# A minibinder for the YcgL domain of Psyc_0800

The surface of interest on Psyc_0800, a YcgL domain-containing protein from Psychrobacter arcticus, consists of beta strands and neighboring loops, with a mix of nonpolar and charged side chains. All structures here are predictions, and every change in binding is a model's estimate rather than a measurement.

Target sequence: MHCDIYKFLKHDDMYIYIARPDYPNDTDEIKDWLGVLPKDFRAGLGRSKFVMHLDLATTPALARVDKEEVLAKLASQGYFVQLPPQDVMRRQAELHARESQDSIYNT

Starting binder, 69 residues: SEIRIIMEDGRLEFYYYYDENGNEVYVIAAAAEDGTEIASWPMSKEEYDNLTAEIKKDGDYTYIIITVN

In silico complex, binder last:
């Protein structure tokens, strides 16, 4: 299952996964991808920003959510809502491997 | 195996840690612009040392293909 992940600018640490079951055959579609969300829920979120696209079939783990729960929700309703964690549990900056960082982005 | 990621302002991050048995576990992580980790690919040191990466930019998007042997 391919998916797109969005954040909303006024909501820290909330992410929404949108199912892309026909990827890449849907790439040429002009489509409101967030239209799968319930309208009242979407209206409260404000402006969105695309974060990334993943193939969950080749993604062994998601950081904050159970991958199998995400897959089930994507299959049943076409979206999954990752709510913010109660604590700022992930100090990724101190766990980031900058020491091994040969900057893949710069090659 | 291949890892394929498309991101706009996200980051790839690389780190390692020791598991409960003292073994090194290497991790490639995909994070949002603010550093929030979204997904991770744990692997052995041998896999990490032998990976290759292809990165292309197209407009606002970065396409990343990582091959792990």

Each mutant is made from, and compared with, the working design, meaning the best so far. Residues belong to the binder unless identified as the target's.

## Strand 4 and its surroundings

M7A/E37L shortens Met7 in strand 1 and removes the charge of loop residue Glu37. Their contacts are unknown, because the starting design cannot be placed reliably on the target. The mutant ranks worse. Its placement is also uncertain, leaving no structural explanation.

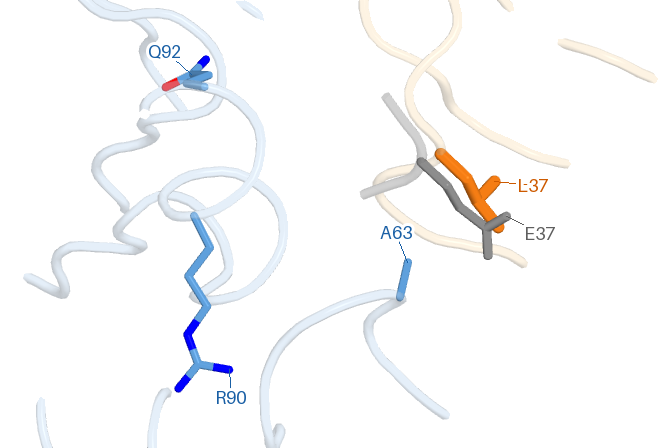
E37L is shown with target Ala63, Arg90 and Gln92, with the old side chain gray, the new one orange and target residues blue. Dashes in these pictures mark polar contacts in a single prediction; the description keeps to bonds found in a majority of the models.

S40L replaces a small polar residue in strand 4, likewise without assignable contacts. It ranks far better and becomes the working design. The binder now has a defined pose, in which Leu40 rests against target Ala63 and forms a backbone hydrogen bond with target Ala61. Serine could make that bond too, so the gain probably comes from leucine's nonpolar surface.

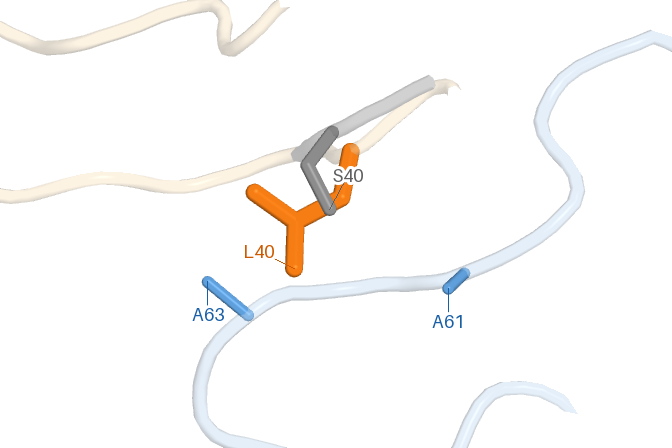
S40L is shown with target Ala61 and Ala63.

R11Y/L40E/E54T changes that leucine along with Arg11 and Glu54, neither of which touches the target consistently. The combination is computed to be highly unfavorable. The defined pose is lost, plausibly because a charge replaces the packing on target Ala63, though any of the substitutions could contribute.

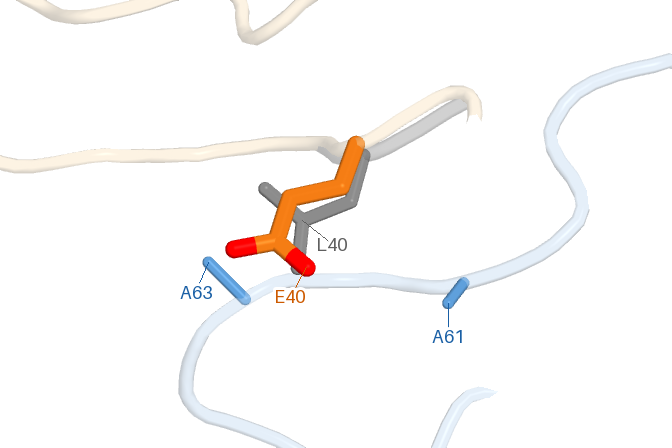
L40E appears beside target Ala61 and Ala63.

E37P puts proline just before strand 4, where Glu37 grazes target Ala63 and Arg64. It ranks worse. Pro37 settles against target Ala63, but Thr36 loses its hydrogen bond to target Asp13, and Ala39 and Pro42 leave target Leu54 and Pro60, respectively. A stiffer loop may shift the adjoining strand.

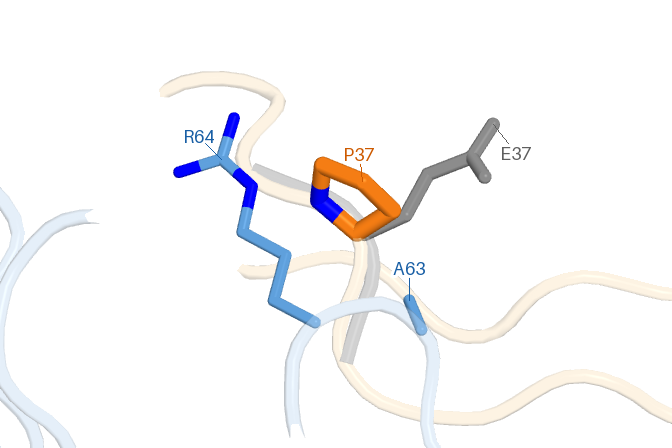
E37P is shown with target Ala63 and Arg64.

E37P/S44T replaces the same glutamate and also Ser44, a loop residue with no lasting target contact. This mutant also ranks worse. Pro37 lies against target Ala63 and Arg64 while Thr44 finds no partner, so the contacts do not explain the decline.

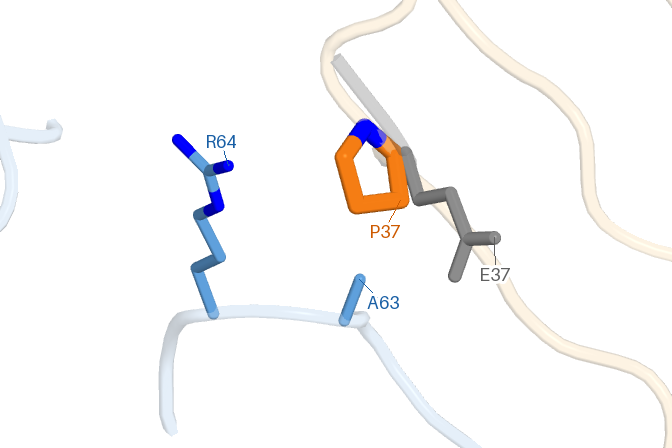
E37P from this pair appears with target Ala63 and Arg64.

A32S/W41S introduces two serines. Ala32 sits against target Tyr15, while Trp41 covers target Leu54, Thr59 and Pro60 and hydrogen-bonds to the backbone of target Thr58. The result ranks far worse. No reliable pose remains; losing the broad indole surface is a likely cause, although its effect cannot be separated from that of A32S.

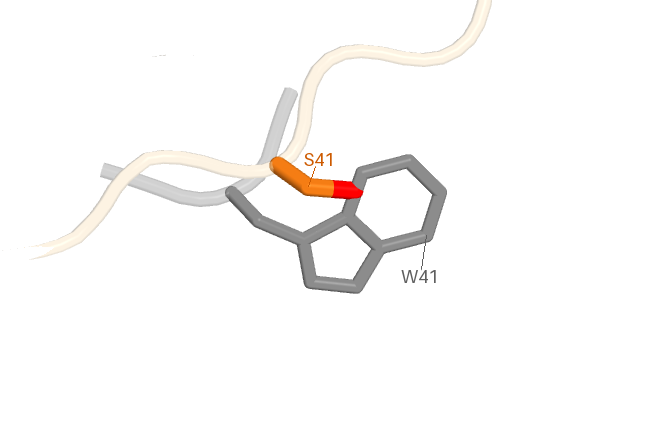
W41S is shown with the old binder overlaid on the new pose and no target residue close enough to draw.

I6K/I38N/L40I alters three residues whose backbones bond to target His53, Ala63 and Ala61, respectively. Ile6 also packs against target His53, Ile38 against target Tyr15 and Met52, and Leu40 against target Ala63. The set is computed to be strongly unfavorable. The binder adopts another pose, with none of these positions steadily engaged, suggesting that backbone pairing needs suitable side-chain packing.

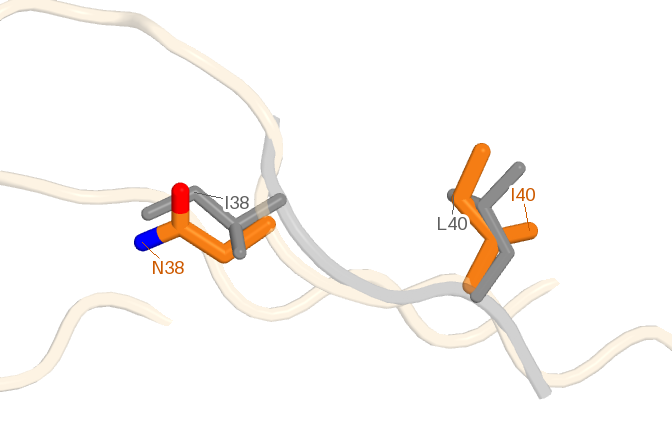
I38N and L40I are shown with the old binder overlaid on the new pose and no target residue within drawing range.

## The target strand from Lys49 onward

D9E lengthens the loop residue Asp9, which forms a salt bridge with target Lys49. The substitution is computed to be unfavorable. Glu9 keeps the bridge and adds packing against that lysine, but the bond from Thr36 to target Asp13 disappears. The extra reach may be accommodated at a cost elsewhere.

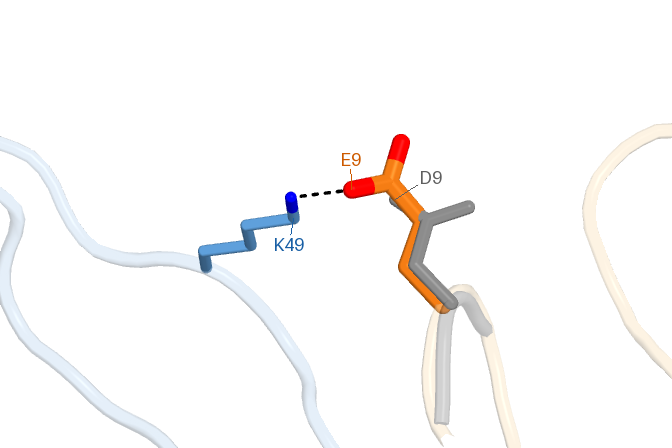
D9E is shown with target Lys49.

I5V/A31I trims Ile5, which packs against target Leu54, and enlarges Ala31 in strand 3, which only brushes target Met52. This pair ranks far worse. Both contacts persist, but Ala39 separates from target Leu54. Reduced bulk at position 5 or crowding at 31 could loosen this patch.

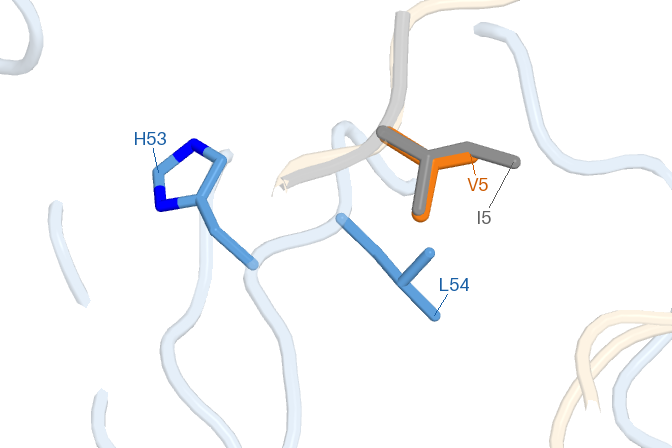
I5V appears with target His53 and Leu54.

A31V makes a smaller enlargement of the same alanine near target Met52. On its own, it ranks worse. Val31 still scarcely reaches the methionine. Asp9 gains a salt bridge to target Lys7, packing against target Lys49 and a backbone bond to target Val51, while Ala39 and Pro42 lose their packing on target Leu54 and Pro60. The strand 4 losses appear to outweigh the gains.

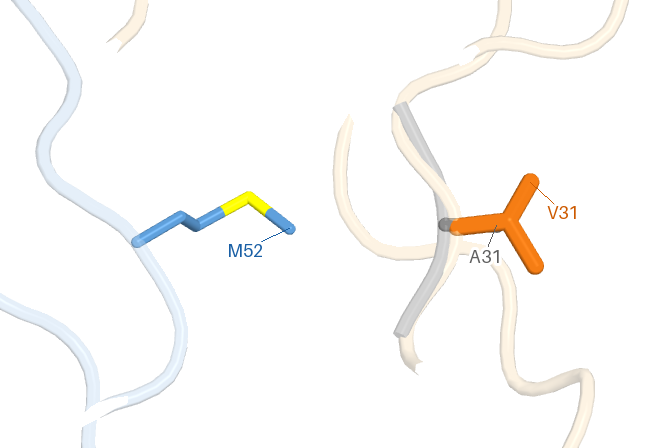
A31V is shown with target Met52.

I6L changes the branching of Ile6, which both packs against and backbone-pairs with target His53. The ranking is essentially unchanged, and the working design keeps isoleucine. Leu6 preserves both interactions and reaches target Phe50, and Glu8 meets target Lys49. These gains may be offset as Ile5 leaves target Leu54 and Thr36 loses its bond to target Asp13.

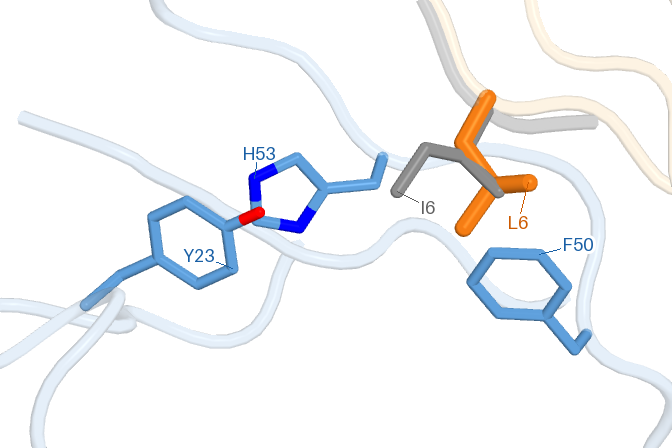
I6L appears among target Tyr23, Phe50 and His53.

E8P/E33D replaces Glu8, backbone-paired with target Val51, and shortens Glu33, salt-bridged to target Lys49. Together they are computed to be unfavorable. Asp33 retains the bridge, but Pro8, which has no amide hydrogen, lacks the backbone bond, a plausible source of the penalty. Pro8 and Ile6 now contact target Phe50 in place of Tyr61, and Thr36 again loses target Asp13.

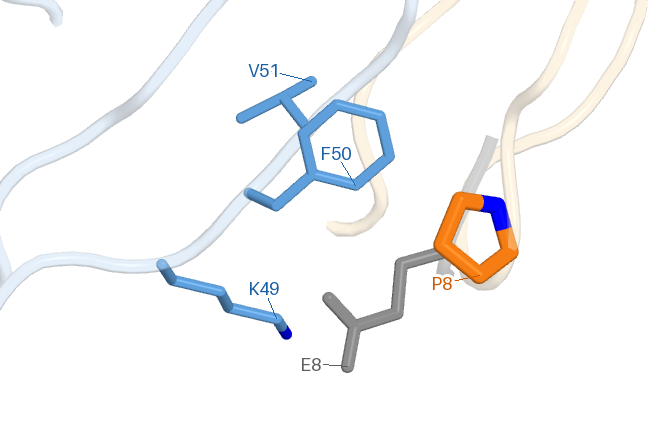
E8P is shown with target Lys49, Phe50 and Val51.

A31V/K56E/Y61M changes Ala31 beside target Met52, Lys56, which has no steady target partner, and Tyr61, which rests on target Phe50. The mutant ranks better, and all three substitutions enter the working design. Met61 keeps the phenylalanine contact, Val31 remains marginal, Glu56 is unengaged, and Glu8 gains packing against target Lys49. Since A31V alone was unfavorable, one or both companions presumably help, perhaps through methionine's flexibility or a more negative overall charge.

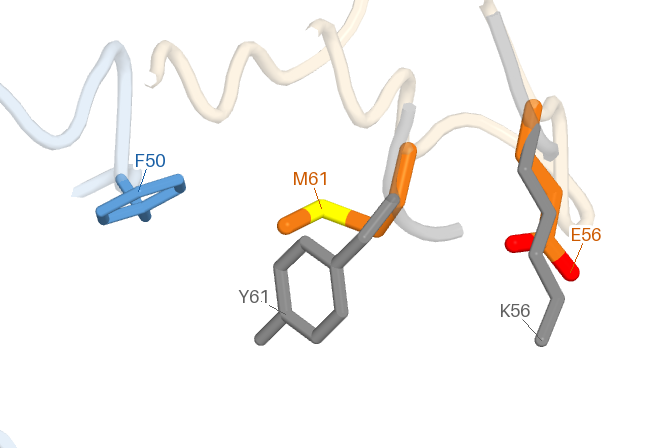
Y61M and K56E are shown with target Phe50.

## Around target Ala63

E37P/E54T replaces Glu37, in glancing contact with target Ala63 and Arg64, and the unengaged Glu54 in strand 5. The pair is computed to be favorable and is carried forward. Pro37 packs against target Ala63, while Thr54 makes no consistent target contact. Proline made that contact in mutants that ranked worse, so the difference may lie in threonine's preference for strands or in the updated background.

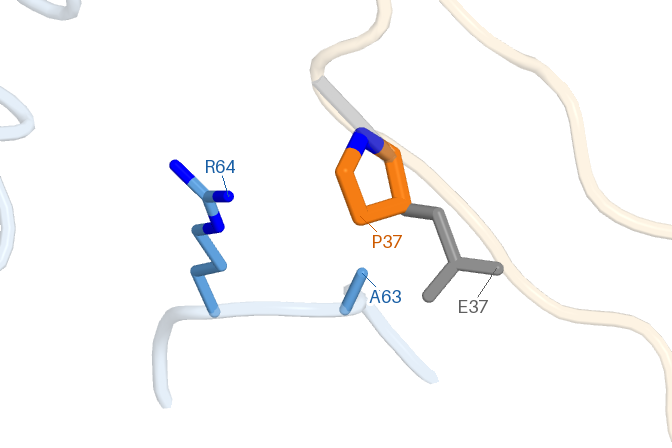
E37P appears beside target Ala63 and Arg64.

L40E, now alone, replaces the leucine that covers target Ala63 and pairs with target Ala61. It ranks far worse. Glu40 keeps the backbone bond but loses the packing; Ile5 also leaves target Met52, and Glu8 stops packing against target Lys49 and Phe50. Taken with S40L, this suggests that position 40 needs a sizable nonpolar side chain.

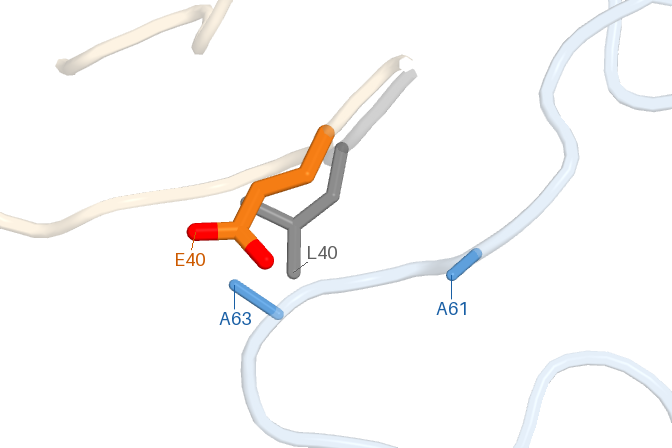
L40E is shown with target Ala61 and Ala63.

P37L exchanges the proline resting on target Ala63 for leucine. The change is computed to be strongly unfavorable. Leu37 maintains that contact, and Asp9 gains interactions with target Lys7, Lys49 and Val51. However, Thr36 loses its hydrogen bond to target Tyr15, and Ile5 and Glu8 lose packing against target Met52 and Lys49, respectively. In this background, proline probably contributes loop shape as well as surface.

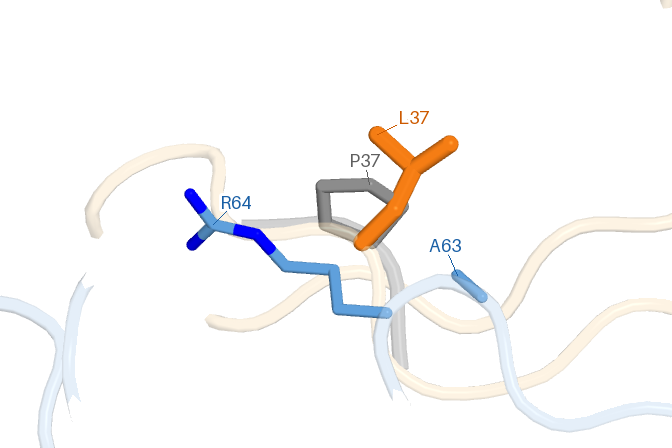
P37L appears with target Ala63 and Arg64.

## Strand 1 and target His53

E2A/I6H/V31M changes Ile6, the partner of target His53, plus Glu2 and Val31, which skim target Thr58 and Met52, respectively. The mutant ranks far worse. It can no longer be placed reliably. A polar ring at position 6 or extra bulk at 31 could be responsible, but neither is isolated.

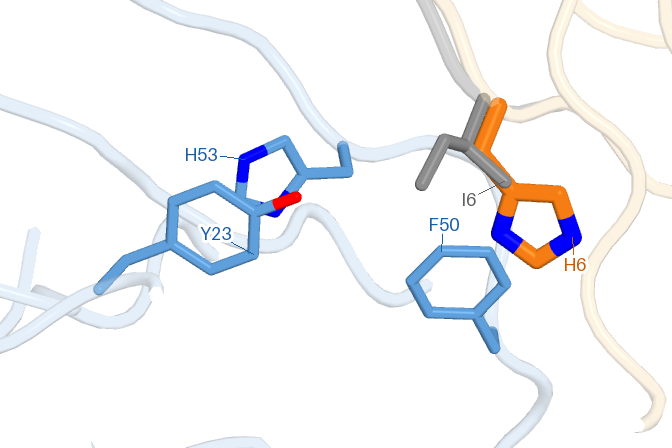
I6H is shown with target Tyr23, Phe50 and His53.

I6Q/A32W/W41Q replaces Ile6 at target His53, Ala32 at target Tyr15, and Trp41 across target Leu54, Thr59 and Pro60. It too ranks far worse. The pose becomes uncertain, possibly because two nonpolar contacts turn polar while tryptophan crowds a space that held alanine.

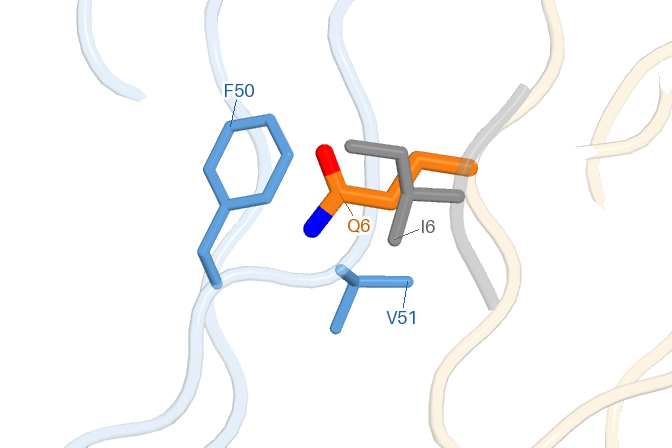
I6Q is shown with target Phe50 and Val51, with the old binder overlaid on the new pose.

## The whole interface

The best design carries A31V/E37P/S40L/E54T/K56E/Y61M. It ranks far better than the start, and its interface is predicted with confidence.

Its sequence: SEIRIIMEDGRLEFYYYYDENGNEVYVIAAVAEDGTPIALWPMSKEEYDNLTATIEKDGDMTYIIITVN

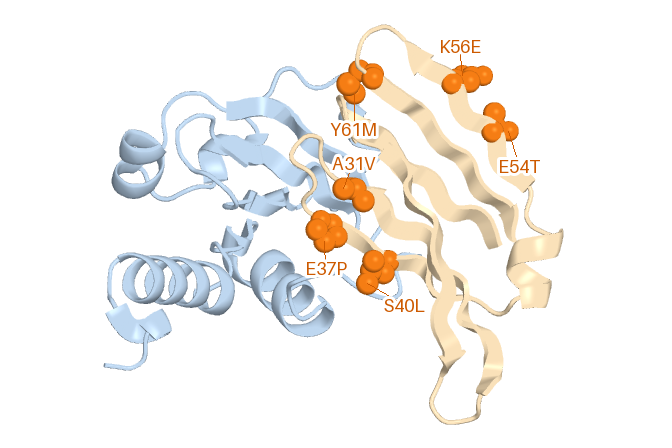
The complex is shown with the target pale blue, the binder pale orange and side chains that differ from the start as orange spheres.

The predictions favor two stretches of backbone pairing: binder positions 6 and 8 with target His53 and Val51, and positions 38 and 40 with target Ala63 and Ala61. Between them, Ile5, Met7, Ala30, Ile38 and Ala39 form a nonpolar cover for target Met52 and Leu54. At the rim, Asp9 and Glu33 bridge to target Lys49, Asp34 bridges to target Lys7, Asp34 and Thr36 hydrogen-bond to target Tyr15, and Met61 meets target Phe50.

The clearest predicted preference is for leucine over serine or glutamate at 40. The model also favors isoleucine or leucine at 6, the shorter acid at 9 and, depending on background, proline at 37. Combined substitutions suggest, less firmly, keeping a large aromatic at 41, a nonpolar residue at 38 and a small one at 32. They argue against proline at 8, anything larger than valine at 31, and polar replacements at 6, 38 or 41.